The target is a nucleotidyltransferase domain-containing protein from the TACK group of archaea. Its binding site combines hydrophobic patches, a cluster of aspartates and loops with exposed backbone.

Target sequence: MRGERYRYYELSGEEREALIEAVRRVLGRDDRILLAVVFGSFVELESFRDIDIAVYAVDMELGEIFELSARLEEEIKVPVDMLPLQELPPSFRHYILVNGLVVLERVAGLYEALISQALDELMVMELAA

Starting minibinder, 63 residues: MAKIFKLWEEVKASGEAADITYEEFREKFREFAKGASEKEVEFAERFLKDFFEEAIEEYRAEQ

Predicted structure:
Amino acid sequence: MRGERYRYYELSGEEREALIEAVRRVLGRDDRILLAVVFGSFVELESFRDIDIAVYAVDMELGEIFELSARLEEEIKVPVDMLPLQELPPSFRHYILVNGLVVLERVAGLYEALISQALDELMVMELAA
Amino acid sequence: MAKIFKLWEEVKASGEAADITYEEFREKFREFAKGASEKEVEFAERFLKDFFEEAIEEYRAEQ
């Protein structure tokens, strides 16, 4: 049994929904976050070690994203790995946008625009290959 | 996971990005993800090669 740094969570659908609601609530307090997407093992697998969140934010430095991650982790009592959506390679960004769970979107059409942007970038990279 | 991105940032910061092969990156990822379940590692590895190829192409274009 691991109980320390490598704790695994196997939560019911209801418990997962409660976590998502808490994530939405905490992230919703910061107007700089325009889109947030939960992805990775939390969404795709029966068990997870942490919650992966990609954020599209304005005027946030990487250090501020890490501080927000730590604050969210403190509130929900589950480890959180938060990363800046804009800094990801396009195939990874596209995967997250298409397969992840959008928990916050402040600007109508932003989600679709970011998907289109990732696809355009992938097309450019494929031509250069 | 987010850990692939974090590992790549570490590789760039250490100066290894110029010479690292995919196999070396994959080995580093397995070490970095130590403690994760086999299913979590297998899931992440589905994206590892594409991530690496795109990240290394971008890195080399900037050199």
């Amino acid at each position: 049994m691991r109980g320390e740094r490598y704790r695994y969570y196997e939560l019911s659908g209801e418990e997962r929904e409660a976590l998502i609601e808490a994530v939405r609530r905490v992230l919703g307090r910061d107007d700089r976050i325009l889109l947030a997407v939960v992805f990775g093992s939390f969404v795709e697998l029966e068990s997870f070690r942490d919650i992966d969140i990609a954020v599209y934010a304005v005027d946030m430095e990487l250090g501020e994203i890490f501080e927000l991650s730590a604050r969210l982790e403190e509130e929900i009592k589950v480890p959180v790995d938060m990363l800046p959506l804009q800094e990801l390679p396009p195939s990874f960004r596209h995967y997250i946008l298409v397969n992840g769970l959008v928990v916050l979107e402040r600007v109508a059409g932003l989600y679709e625009a970011l998907i289109s942007q990732a696809l355009d970038e992938l097309m450019v990279m494929e031509l250069a290959a | 996971m987010a850990k692939i991105f974090k590992l790549w940032e570490e590789v760039k910061a250490s100066g290894e990005a110029a010479d690292i092969t995919y196999e070396e990156f994959r080995e580093k990822f397995r070490e970095f993800a130590k403690g994760a379940s086999e299913k979590e590692v297998e899931f992440a590895e589905r994206f590892l090669k594409d991530f690496f190829e795109e990240a290394i192409e971008e890195y080399r274009a900037e050199q």

The binder relies mainly on two helices. In helix 1, A2 and F5 rest against target L83, while K3 and K6 form salt bridges to the aspartates. Helix 3 runs past target S41, Y95 and P89. All structures and binding outcomes here come from computation rather than measurement.

## Candidate 1: position 51

As a result of F to I at position 51, predicted affinity decreases. Binder F51, in helix 3, lies against target P89 and F92. The shorter, branched isoleucine may fail to span that patch, though the model cannot place this variant reliably.

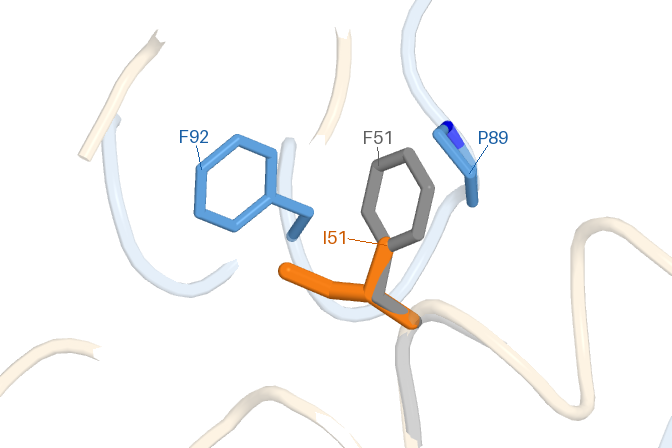
F to I at position 51, overlaid on the earlier pose, with the old side chain gray, the new one orange and target P89 and F92 blue. Each close-up shows one of several predicted models, with close polar atoms joined by dashes; a bond that most other predictions lack is treated as absent in the text.

## Candidate 2: positions 1 and 50

We evaluate M to G at position 1 with D to Y at position 50. This binder is predicted to bind more weakly than the starting design. Binder M1 grazes target F39, G40, D52 and F92, and binder D50 grazes target S91. No dependable pose emerges, and neither mutation can be singled out.

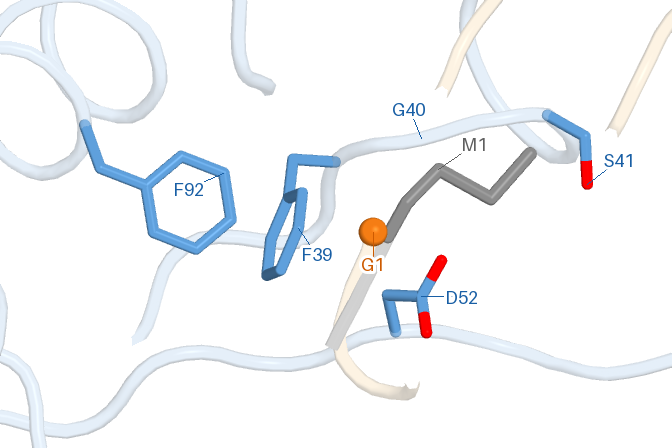
M to G at position 1, with target F39, G40, D52 and F92.

## Candidate 3: position 43

The thing to know about F to V at position 43 is that it leaves the predicted interaction about the same. The ring packs against target E44 and Y95, whereas valine only brushes E44. Binder K6 gains contact with target L83, perhaps compensating. The starting design stays.

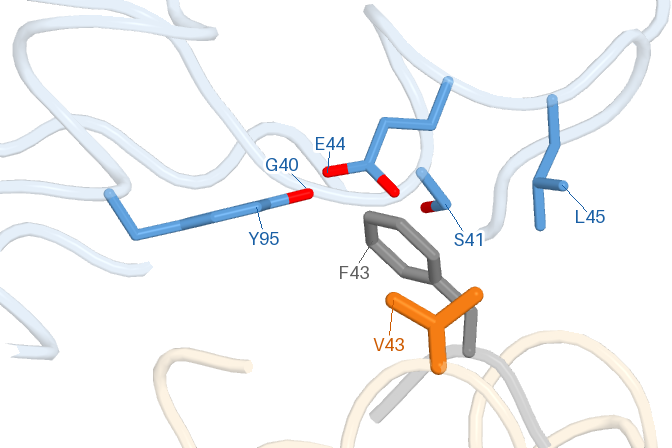
F to V at position 43, with target E44, L45 and Y95.

## Candidate 4: positions 3 and 40

With K to L at position 3 and E to L at position 40, computed affinity falls. Binder K3 forms salt bridges with target D50 and D81, and binder E40 hydrogen-bonds to target S41. Leucine can do neither, so either loss could matter, although the new pose is uncertain.

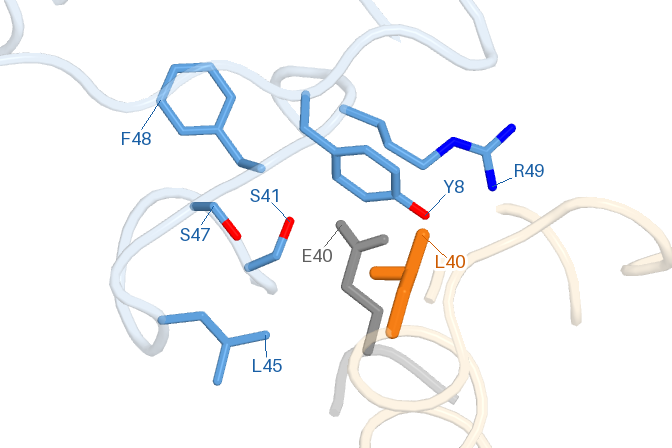
E to L at position 40, with target Y8, S41, L45 and R49.

## Candidate 5: position 34

Next is K to L at position 34. This binder is expected to bind about as strongly as the best design so far, and is not kept. Both side chains only skim target Y6 and R49 from a loop, so leucine probably finds little surface to bury.

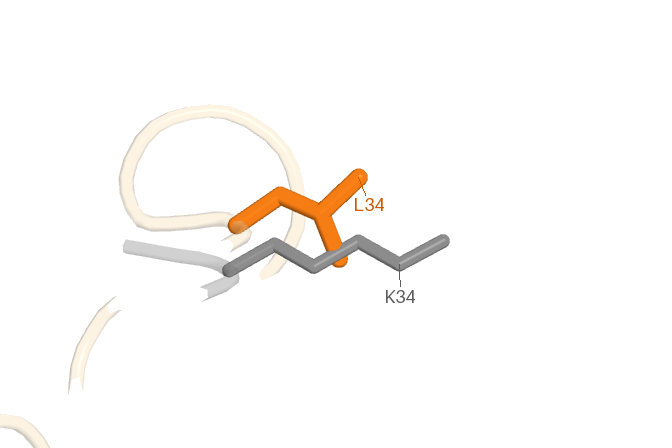
K to L at position 34, with no target residue near enough to draw.

## Candidate 6: position 36

The point about A to Y at position 36 is that it strengthens the modelled interaction. Alanine in this loop hardly reaches target Y8 and R49. Tyrosine packs against target R49 and D50 and hydrogen-bonds to D50, suggesting that a large ring with a polar tip suits this charged surface. Binder K6 also gains contact with target F66. This becomes the best design so far.

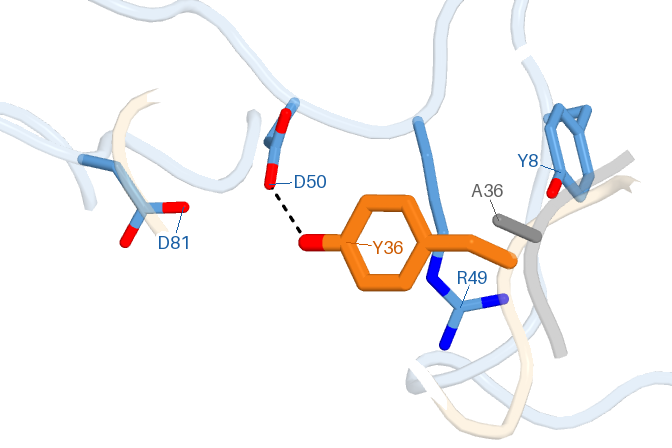
A to Y at position 36, with target Y8, R49, D50 and D81.

## Candidate 7: position 35

After G to D at position 35, predicted affinity holds. Both loop residues make a backbone hydrogen bond to target R49, which may explain why the side chain matters little. Glycine stays.

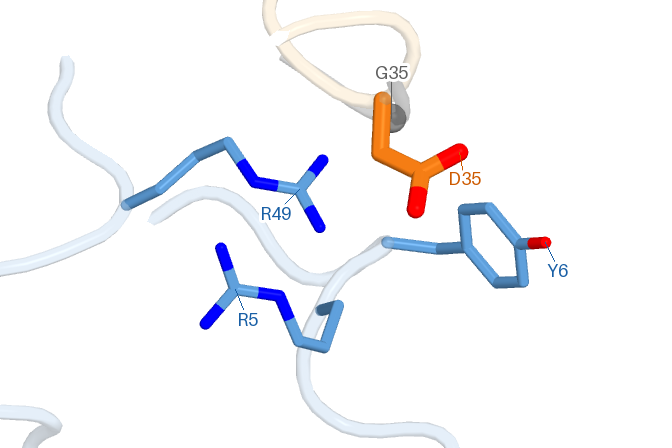
G to D at position 35, with target R5, Y6 and R49.

## Candidate 8: position 47

We evaluate F to Q at position 47. This binder is predicted to bind more strongly than the best design so far, and replaces it. Glutamine, though polar, preserves the packing of helix 3 against target F92 and Y95. Binder F43 gains contact with target L45, while binder E9 leaves target L62 and binder E40 loses a hydrogen bond to target Y8. These mixed changes do not clearly explain the gain.

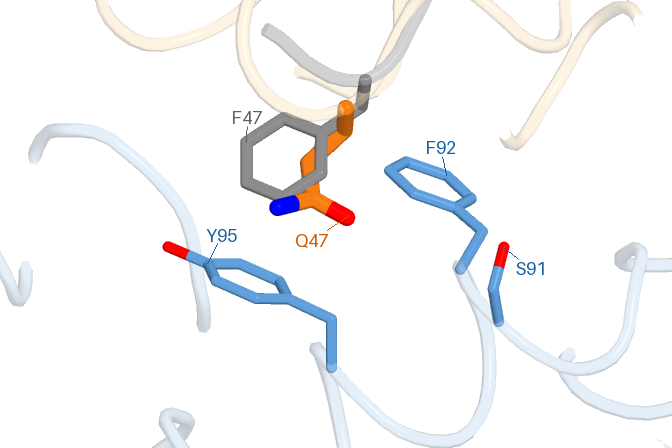
F to Q at position 47, with target S91, F92 and Y95.

## Candidate 9: positions 35 and 54

Together, G to W at position 35 and E to N at position 54 greatly weaken the predicted interaction, leaving no trustworthy pose. Binder E54, in helix 3, hydrogen-bonds to both the backbone and side chain of target S91. Shorter, neutral asparagine may lose those bonds, or bulky tryptophan may disturb the loop's backbone bond to target Y8.

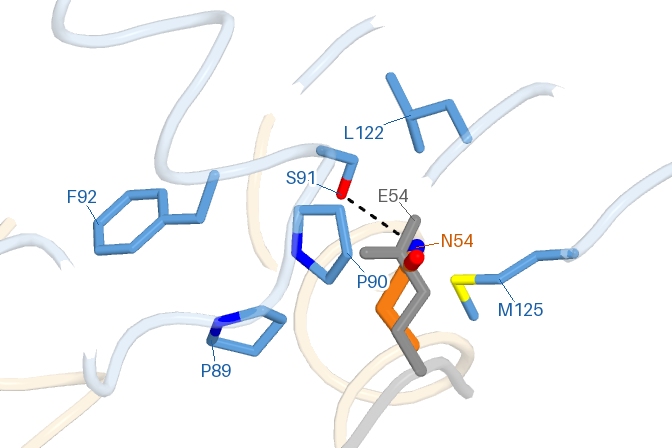
E to N at position 54, with target P89, P90, S91 and M125.

## Candidate 10: positions 2, 34 and 54

As a result of A to L at position 2, K to Y at position 34 and E to D at position 54, computed affinity drops sharply. Binder A2 nestles against target D52, D81 and L83, where leucine may not fit. Aspartate keeps the charge at 54 but may fall short of target S91, while binder K34 has little contact to lose. Without a reliable structure, the cause stays open.

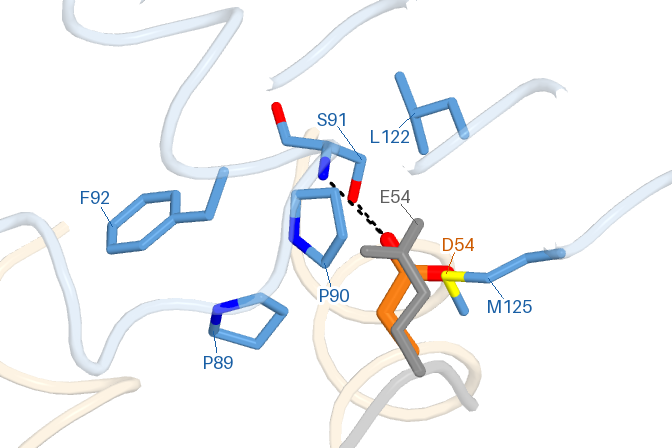
E to D at position 54, with target P89, P90, S91 and M125.

## Candidate 11: positions 2 and 36

Now consider A to F at position 2 with Y to Q at position 36. This binder is predicted to bind far more weakly than the best design so far, and its placement is unclear. Phenylalanine may crowd target D52, D81 and L83, while glutamine gives up the ring that rests on target R49 and D50.

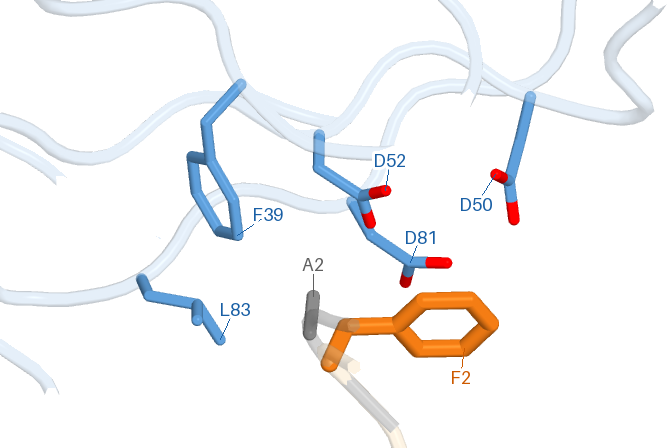
A to F at position 2, with target D52, D81 and L83.

## Candidate 12: positions 9, 40 and 50

The thing to know about E to V at position 9, E to K at position 40 and D to A at position 50 is that together they severely weaken the modelled interaction. Binder E9 sits near like-charged target E87, and binder D50 is peripheral. Binder E40 hydrogen-bonds to target S41 and the R49 backbone, making its charge reversal a plausible cause, but no firm pose supports this.

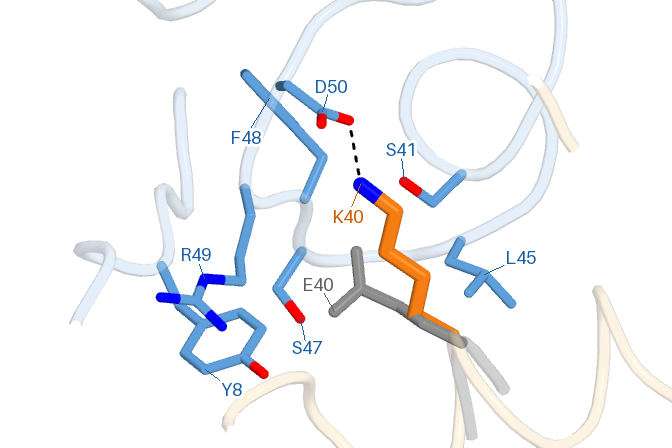
E to K at position 40, with target Y8, S41 and R49.

## Candidate 13: position 19

With D to N at position 19, expected affinity is about unchanged. Neither loop residue keeps contact with the target. Binder E40 regains its hydrogen bond to target Y8 without evident benefit, and the mutation is not kept.

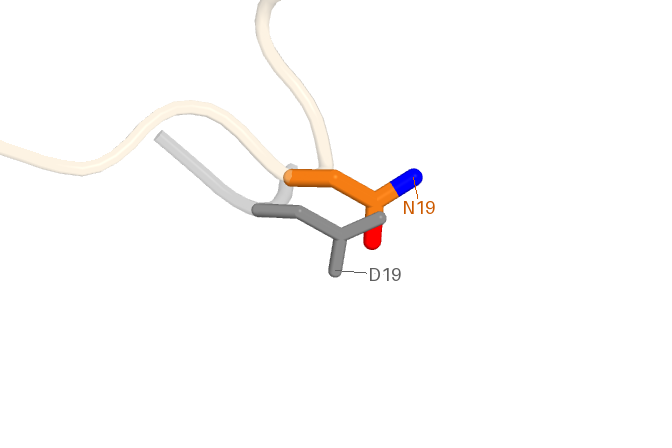
D to N at position 19, with no target residue near enough to draw.

## Candidate 14: positions 54 and 55

We evaluate E to Q at position 54 with A to G at position 55. Predicted binding is weaker than for the best design so far. Glutamine still bonds to the side chain of target S91 but loses its backbone, which may prefer a charged acceptor. Glycine loses a light touch on target P89 and may loosen the helix. Elsewhere, binder A2 and E40 lose hydrogen bonds to target D52 and R49 respectively, although E40 regains target Y8.

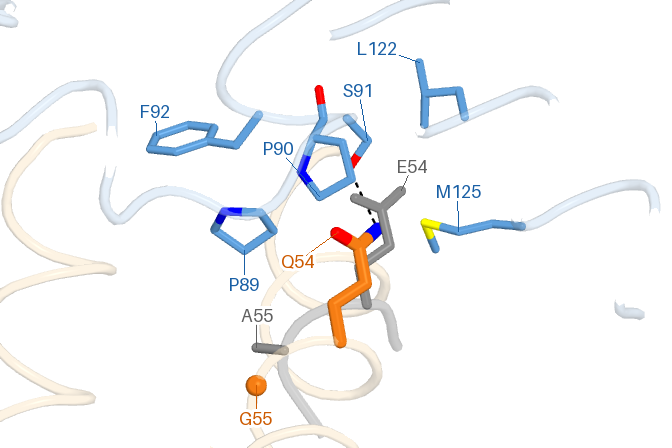
E to Q at position 54 and A to G at position 55, with target P89, P90, S91 and M125.

## Candidate 15: positions 43 and 58

In combination, F to L at position 43 and E to I at position 58 greatly strengthen the predicted interaction. Leucine keeps the ring's contacts with target G40, E44 and L45. Isoleucine reaches target P89 where glutamate has no stable contact, extending the hydrophobic face of helix 3. That is a plausible source of the gain, but neither mutation is tested alone. Both carry forward.

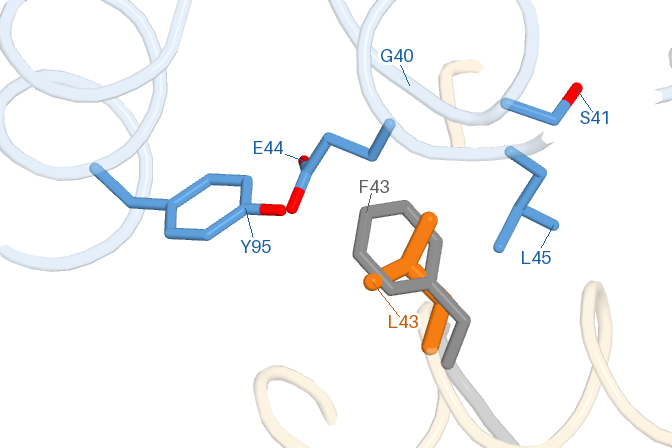
F to L at position 43, with target G40, E44 and L45.

## Candidate 16: position 1

As a result of M to F at position 1, predicted affinity decreases steeply. Binder M1 now packs against target F39, G40, F92 and Y95 and makes a backbone hydrogen bond to target D52. Phenylalanine keeps the packing but loses the bond. Binder E40 also loses its bond to target R49, and binder L43 leaves target G40. The rigid ring may fit less well than flexible methionine.

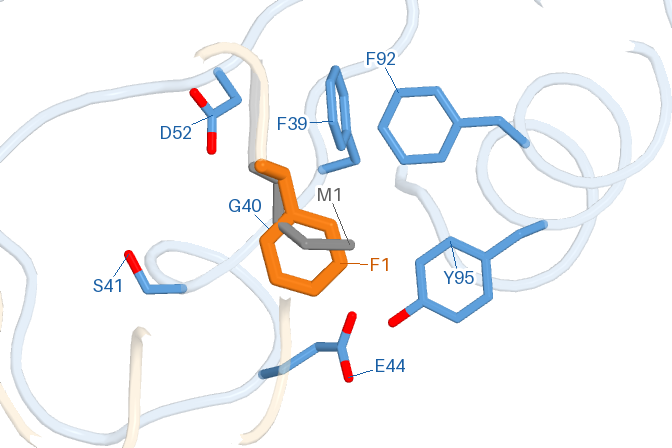
M to F at position 1, with target F39, G40, D52, F92 and Y95.

## Candidate 17: positions 37 and 57

Next come S to W at position 37 and E to Q at position 57. This binder is expected to bind far more weakly than the best design so far, with no convincing pose. Binder S37 lies against target Y8 and bonds to it through the backbone, an approach tryptophan might obstruct. The contact between binder E57 and target M125 could also suffer.

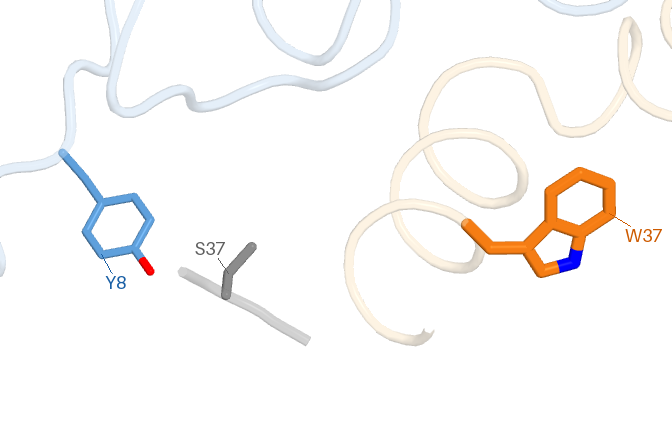
S to W at position 37, overlaid on the earlier pose, with target Y8.

## Candidate 18: positions 9, 18 and 35

The point about E to L at position 9, A to E at position 18 and G to D at position 35 is that together they strengthen the modelled interaction. Leucine removes a negative charge near target E87 and packs against target F66 as well as L62. Position 18 makes no lasting contact, and position 35 keeps its backbone bonds to target Y8 and R49. The contacts point toward leucine, though its effect is not isolated. All three are kept.

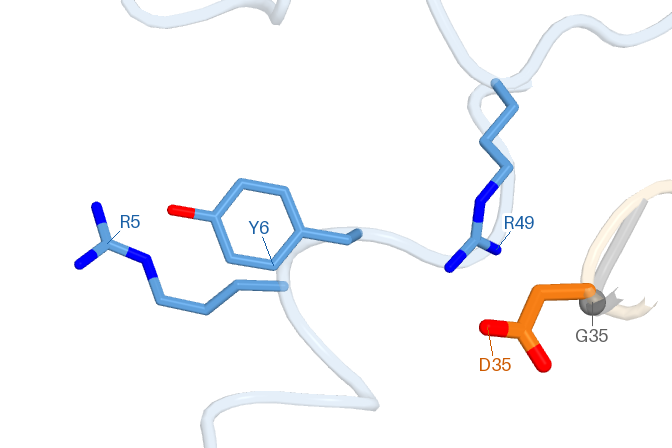
G to D at position 35, with target R5, Y6 and R49.

## What the target favors

Candidate 18 is the best design overall, with far stronger predicted binding than the start. It carries the new residues L9, E18, D35, Y36, L43, Q47 and I58.

Final sequence: MAKIFKLWLEVKASGEAEDITYEEFREKFREFAKDYSEKEVELAERQLKDFFEEAIEIYRAEQ

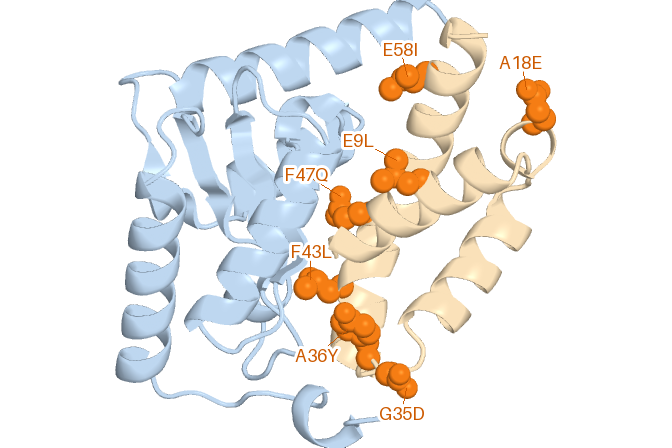
The final complex, with the target pale blue, the binder pale orange and side chains that differ from the start as orange spheres.

At the binder's N-terminus, the predictions favor flexible M1 against target F39, small A2 beside target D52, and lysines at 3 and 6 facing the aspartates. Hydrophobic binder F5 and L9 cover the patches around target L83 and F66.

In the binder's loop, they favor tyrosine at 36 against target R49 and D50, flanked by backbone hydrogen bonds from positions 35 and 37.

Along helix 3, they favor glutamates at 40 and 54, bonded to target S41 and S91 respectively. Binder positions 43 and 47 need no ring, since leucine and glutamine serve, while aromatic F51 and aliphatic I58 both meet target P89.

The predictions disfavor phenylalanine at binder position 1 and isoleucine at 51. They also argue against bulk at 2 or 37 and against replacing K3, E40 or E54, though that evidence comes only from combined mutations.